Side-chain changes in a nanobody designed against GADD45β

The target is growth arrest and DNA damage inducible beta (GADD45β).

Target sequence: MTLEELVACDNAAQKMQTVSAAVEELLVAAQRQDRLTVGVYESAKLMNVDPDCVVLCLLAIDEEEEDDIALQIHFTLIQSFCCDNDINIVRVSGMQRLAQLLGEPAETQGTTEARDLHCLLVTNPHTDAWKSHSLVEVASYCEESRGNNQWVPYISLQER

Starting nanobody, numbered sequentially like the target: QVQLQESGGGLVQAGGSLRLSCTYSGQTSSISQLGWFRQAPGKERETVATIIIVFDYIQYADAVKGRFTISRDNAKDTVYLEMNSLKPEDTAVYYCASWDRRYYSSVPANWGQGTQVTVSS

A model of the two together, with the target as the first chain:
């Protein structure tokens, strides 16, 4: 591995850590402010009705689910909507961390089921009223990734 | 809960046609996807056709493409399966099924009782 390759690996790891932290802060803040839409169905419905209020789409999936053809079809349809509406979209791993961040029940009982976290939308119904440093960071990552022909960039959520 | 009731099955000659209906009731606003499945004697239940409601996205099993059509009448809370050019291998119990919008699952949350379709040669 050349010196240039070692430096590029370090920069990529630092960028992943930075964007990961930004996503976590963004999701916590968005949920607190009622700016988070949760679930594949609910997200698809909102994008059909009012795509202009959507400022970020997250598709969350771990390796165990990647061969689920039905889920991949849903993801493909959501990605097409985001592309058609110029909505920044990212793929995220770390479903357990995501559930923890959003306050989902850790245990499953016969009477309570966790929300579908496979798709999350961050929204801004008053597009000029809400500012988020974390959103700017994630949006910058998406733009840089598109410049490298990575139209749906990957983000791994990890413990700090 | 969602309840599903199939109708329209019966005996038909090869090359013939049938239209299956499935009326859904109960918490129908929770339905995210609808589908038709079938199970022939001694075989596993298999997907025939599905629709993802919010996208109006339809998929068919290869064995029925071009012969079967799934459609939905939202006003009547009914999903249909129009079966044309029927073959003896289409003989099966046909089931209507629904998925729940509140959580993701690769398998349906609710099933109907099934309706028998028999295609004679």

All structures and binding outcomes described here are computed predictions, and none comes from a laboratory measurement.

The first trial makes the change S32K in CDR1, with which the target is predicted to be held more tightly. Lysine lies against target Tyr41, as serine did, and its longer chain may cover the ring better. Meanwhile, binder Arg101 loses its contact with Tyr41 and its salt bridge to target Glu42, but also escapes the like charge of target Lys45. Either effect could contribute, and S32K becomes the running best.

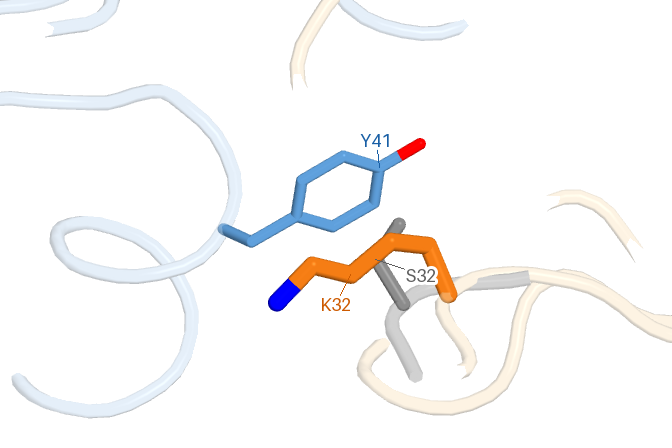
S32K beside target Tyr41, with the old side chain in gray, the new one in orange and the target in blue. Each close-up shows one of several predicted models, with close polar atoms joined by dashes; the text follows the consensus of the predictions, so the two can differ.

Predicted binding after the CDR2 change F55W is weaker. Phenylalanine rests on a hydrophobic helical patch formed by target Ala44, Leu77 and Ile78. Tryptophan keeps these partners and also reaches Phe81, so the contacts do not explain the decline. The change is set aside.

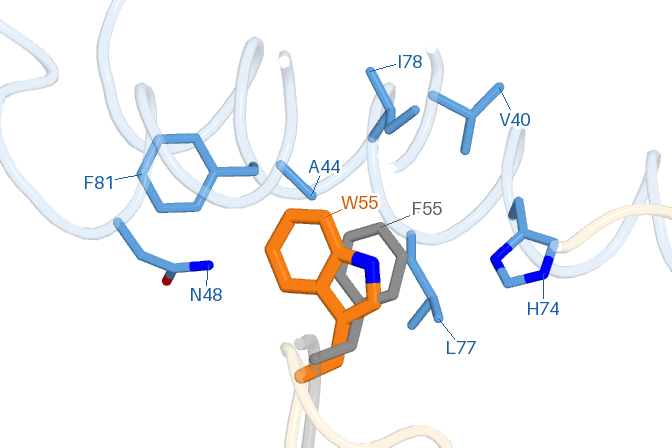
F55W among target Ala44, Leu77, Ile78 and Phe81.

The V54I/Y104H variant appears, in the modelling, to have far lower affinity than the running best. Binder Val54 had touched target Tyr41, Ala44 and Lys45, with a backbone hydrogen bond to Asn48, while Tyr104 in CDR3 lay against target Ala70, Leu71, His74 and His118. The variant has no reliable placement on the target. Isoleucine may crowd its site, or histidine may offer too little nonpolar surface, but the two effects cannot be separated.

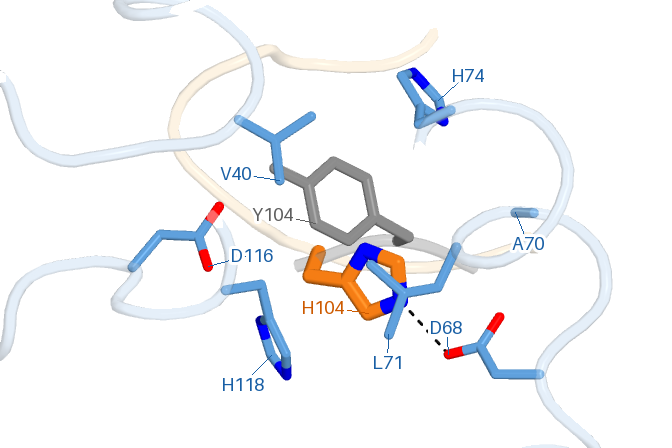
Y104H near target Ala70, Leu71, His74 and His118.

For Y104R, the computed affinity is far below that of the running best. The contacts made by tyrosine give way to a complex too uncertain to interpret. Since histidine accompanied a similar loss, the site around target Leu71 and His74 probably prefers a broad, uncharged ring to a more polar or basic side chain.

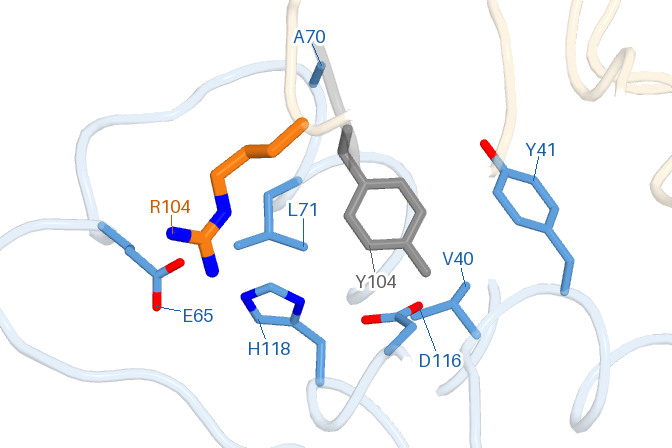
Y104R, superimposed on the earlier pose, near target Ala70, Leu71, Asp116 and His118.

Against the running best, S105V is predicted to make the nanobody a much poorer binder. Ser105 has no consistent contact with the target, and the valine variant yields no dependable pose. The contacts therefore offer no explanation, although a branched side chain might disturb the loop that presents neighbouring Tyr104.

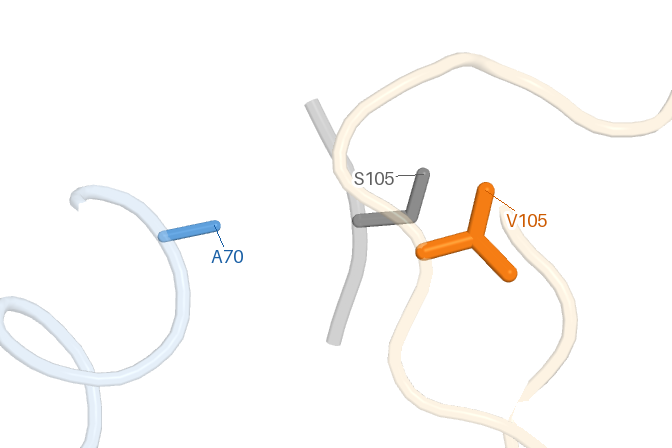
S105V, superimposed on the earlier pose, near target Ala70.

With Q33E/F55W, the target is expected to be held more tightly. Binder Gln33 only grazed target His74, whereas glutamate accepts hydrogen bonds from both His74 and Tyr41 and lies against the tyrosine ring. Trp55 extends the phenylalanine's patch to target Met47, Asn48 and Phe81. Binder Val54 trades its backbone bond to Asn48 for simple contact and leaves target Lys45, while binder Tyr104 leaves target His118. Because F55W alone was unfavorable, glutamate appears necessary for the gain, perhaps by anchoring a pose that suits the larger ring. Both changes enter the running best.

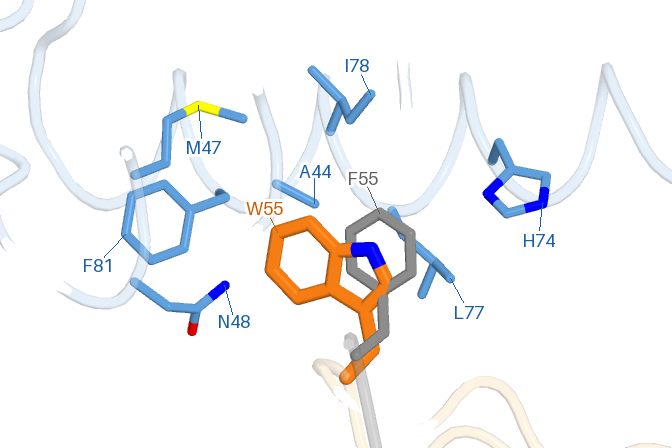
F55W among target Ala44, Met47, Asn48, Leu77, Ile78 and Phe81.

Modelled binding after W55E is much weaker. Tryptophan had covered the patch spanning target Ala44, Met47, Leu77, Ile78 and Phe81, and with glutamate no convincing complex forms. A short, charged side chain presumably cannot replace that hydrophobic cover and is costly to bury there.

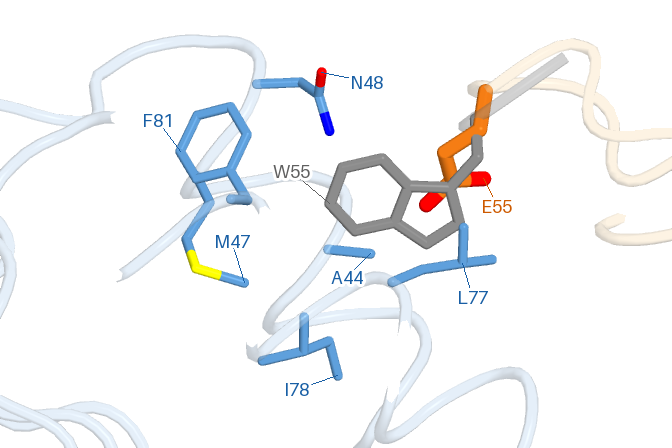
W55E, superimposed on the earlier pose, near target Met47, Leu77, Ile78 and Phe81.

The CDR3 variant R101G appears to have higher predicted affinity than the running best. By this stage arginine only brushes target Tyr41, and glycine does the same, so no new contact accounts for the gain. Removing a long, charged side chain with little to do may relieve crowding or let the loop settle. R101G is carried forward.

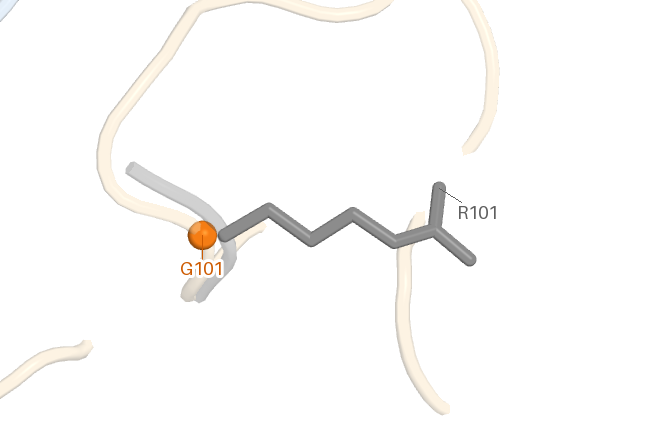
R101G, with no target residue near enough to be drawn.

For the reversion W55F, computed affinity falls far below that of the running best. Phenylalanine retains target Ala44, Leu77, Ile78 and Phe81 but gives up Met47 and Asn48. Binder Val54 regains its contact with target Lys45 and its backbone bond to Asn48, evidently without compensating. The preference seen in the second trial is thus reversed, which suggests that the larger ring pays off once Glu33 is present.

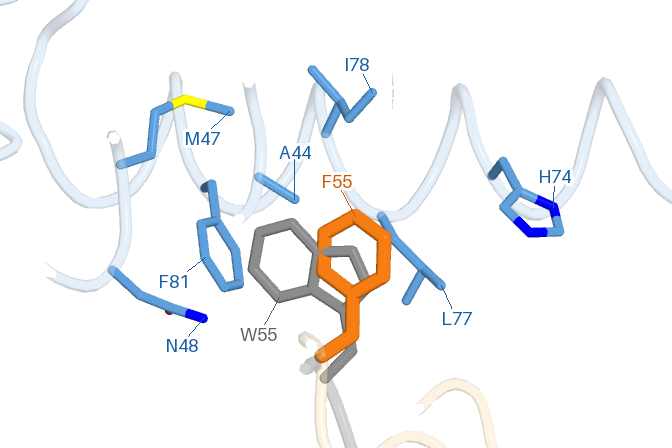
W55F among target Ala44, Met47, Asn48, Leu77, Ile78 and Phe81.

Tried again, now alongside Gly101, W55E is predicted to leave a far poorer binder than the running best. The pose shifts, and of the tryptophan's partners glutamate keeps only target Leu77. This supports the inference that the patch needs a large nonpolar side chain.

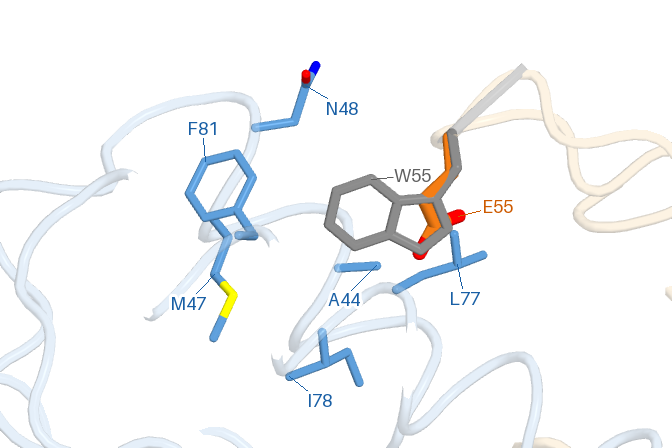
W55E near target Ala44, Met47, Leu77, Ile78 and Phe81.

Should Y57W be adopted in CDR2, the target is expected to be held much more weakly. Tyrosine spans target Ile73 and Leu77, which lie a helical turn apart, whereas tryptophan touches only Leu77. The bulkier ring may fit poorly here, even though the same residue is favored at nearby binder position 55.

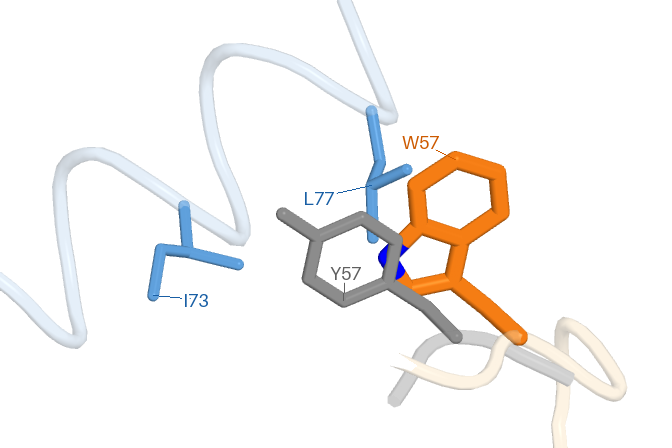
Y57W beside target Ile73 and Leu77.

Predicted binding after Y103I is weaker. This CDR3 tyrosine lies along Arg115 and Asp116 in a target loop. Isoleucine keeps Asp116 but exchanges Arg115 for Ala114, and binder Tyr104 gains a backbone hydrogen bond to Asp116. A flat ring with a hydroxyl group probably suits this charged loop better than a branched hydrocarbon does.

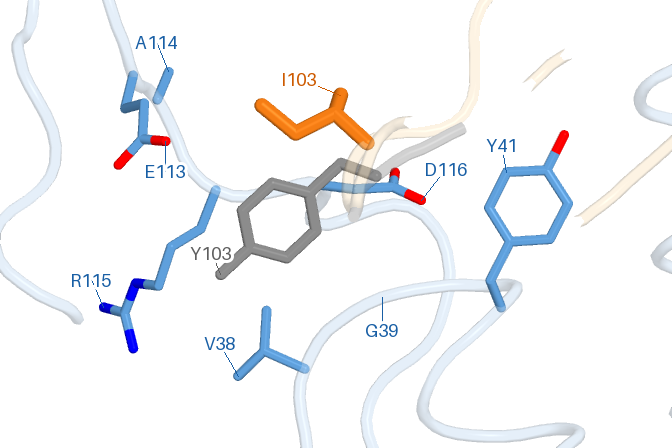
Y103I beside target Glu113, Ala114, Arg115 and Asp116.

The K32F variant's modelled affinity appears far lower than that of the running best. Lysine touched only target Tyr41, while phenylalanine also reaches Val40 and His74, and binder Tyr103 and Tyr104 add contacts with acidic target loop residues. However, binder Glu33 loses its hydrogen bonds to Tyr41 and His74, along with its contact with the tyrosine ring. The phenyl group seems to intrude on the glutamate's site, displacing interactions worth more than those it adds.

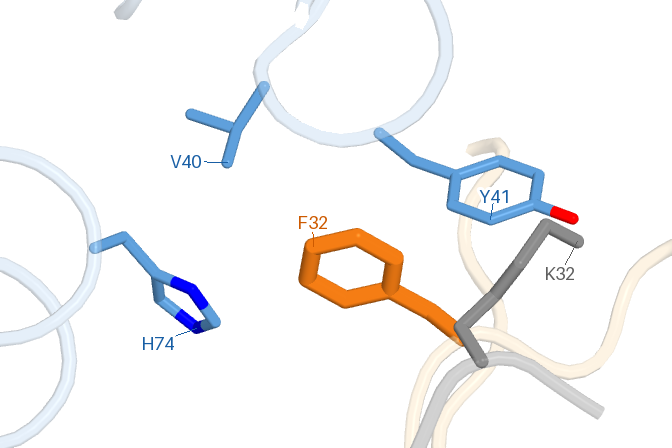
K32F among target Val40, Tyr41 and His74.

For R102S in CDR3, computed affinity is lower than that of the running best. Arginine only skims target Tyr41 and Glu42, and serine is equally marginal there and at Asp116. Binder Tyr104 gains contact with target Ala70 and a backbone bond to Asp116, while binder Gln59 leaves target Ile73. These small rearrangements give no clear cause, though the loss of side-chain length near Glu42 may matter.

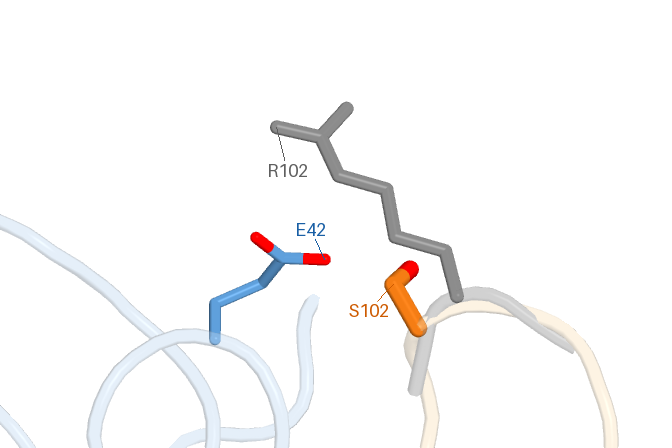
R102S near target Glu42.

Against the running best, the double reversion E33Q/W55F is predicted to give a poorer binder. Glutamine loses the hydrogen bonds to target Tyr41 and His74, and phenylalanine leaves Met47 and Asn48. Binder Val54 recovers its earlier contacts and binder Arg102 meets target Glu113, but binder Gln59 and Tyr103 lose target Ile73 and Arg115, respectively. The decline is milder than with W55F alone, which again suggests that Glu33 and Trp55 work as a pair.

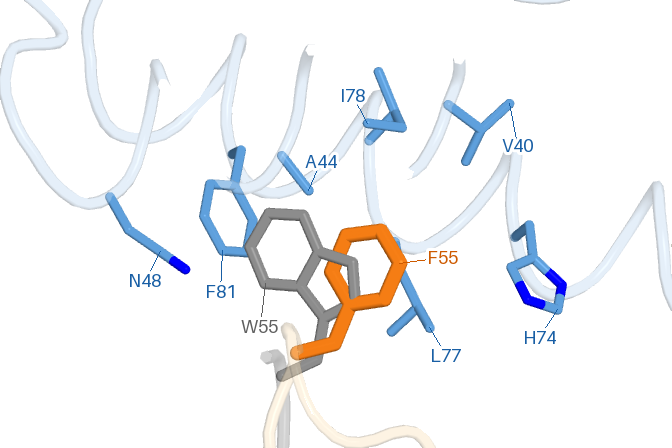
W55F among target Ala44, Asn48, Leu77, Ile78 and Phe81.

With Y57N/R102L, the target is expected to be held about as tightly as before. Asparagine keeps target Leu77 but loses Ile73, while leucine settles against target Glu42, which arginine only skimmed. Binder Tyr104 gains target Val40, and binder Trp55 loses target Met47. The changes may offset each other, or both may be nearly neutral. The result suggests that losing Ile73 does not by itself explain the cost of Y57W, and that position 102 need not be positively charged. The running best is retained.

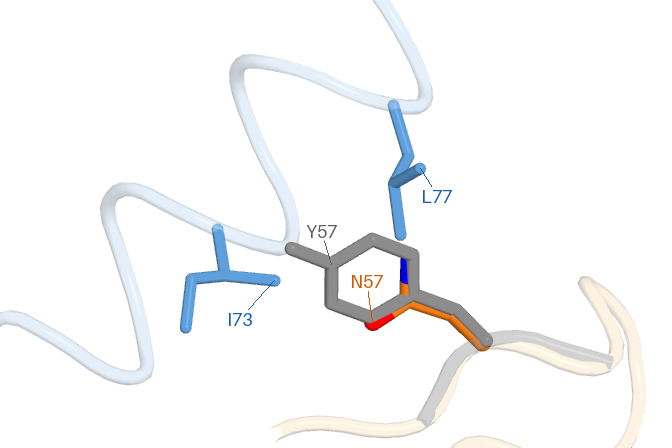
Y57N beside target Ile73 and Leu77.

The best design overall carries S32K/Q33E/F55W/R101G. It is predicted to bind far more strongly than the starting nanobody, through a confidently modelled interface.

Final sequence: QVQLQESGGGLVQAGGSLRLSCTYSGQTSSIKELGWFRQAPGKERETVATIIIVWDYIQYADAVKGRFTISRDNAKDTVYLEMNSLKPEDTAVYYCASWDGRYYSSVPANWGQGTQVTVSS

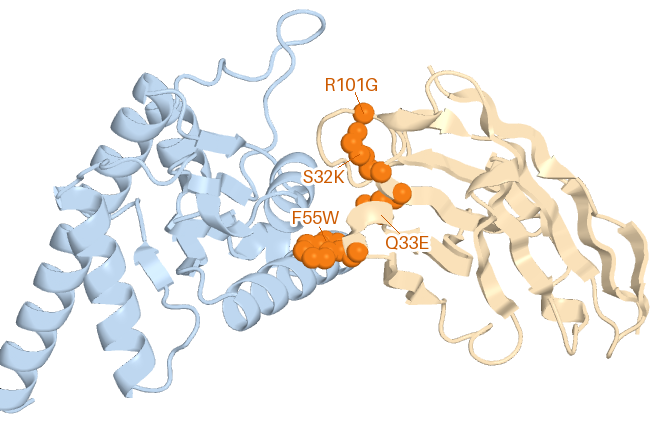
The final complex, with the target in pale blue, the binder in pale orange and the side chains that differ from the start as orange spheres.

The predictions favor a binder that combines a polar anchor with aromatic cover of the target's helices. Glutamate at position 33 provides the anchor by hydrogen bonding to target Tyr41 and His74, with a slender lysine at 32 beside it. Given that glutamate, position 55 is best filled by tryptophan, covering target Ala44, Met47, Asn48, Leu77, Ile78 and Phe81. Tyrosine is preferred at 104, where in the final design it lies against target Tyr41, Leu71 and His74 and hydrogen bonds to Asp68 and the Leu71 backbone. It is also preferred at 103, along the target's Arg115 and Asp116. Binder Ile52, Val54, Tyr57 and Gln59 complete the helical contacts, and CDR3 fares well with glycine at 101, a residue larger than serine at 102 and serine at 105.

The same predictions disfavor a negative charge at binder position 55, arginine at 104, valine at 105, tryptophan at 57 and a ring at 32 that displaces the anchor. Additional contact with this target is no assurance of stronger predicted binding, and positions 33 and 55 are best chosen together.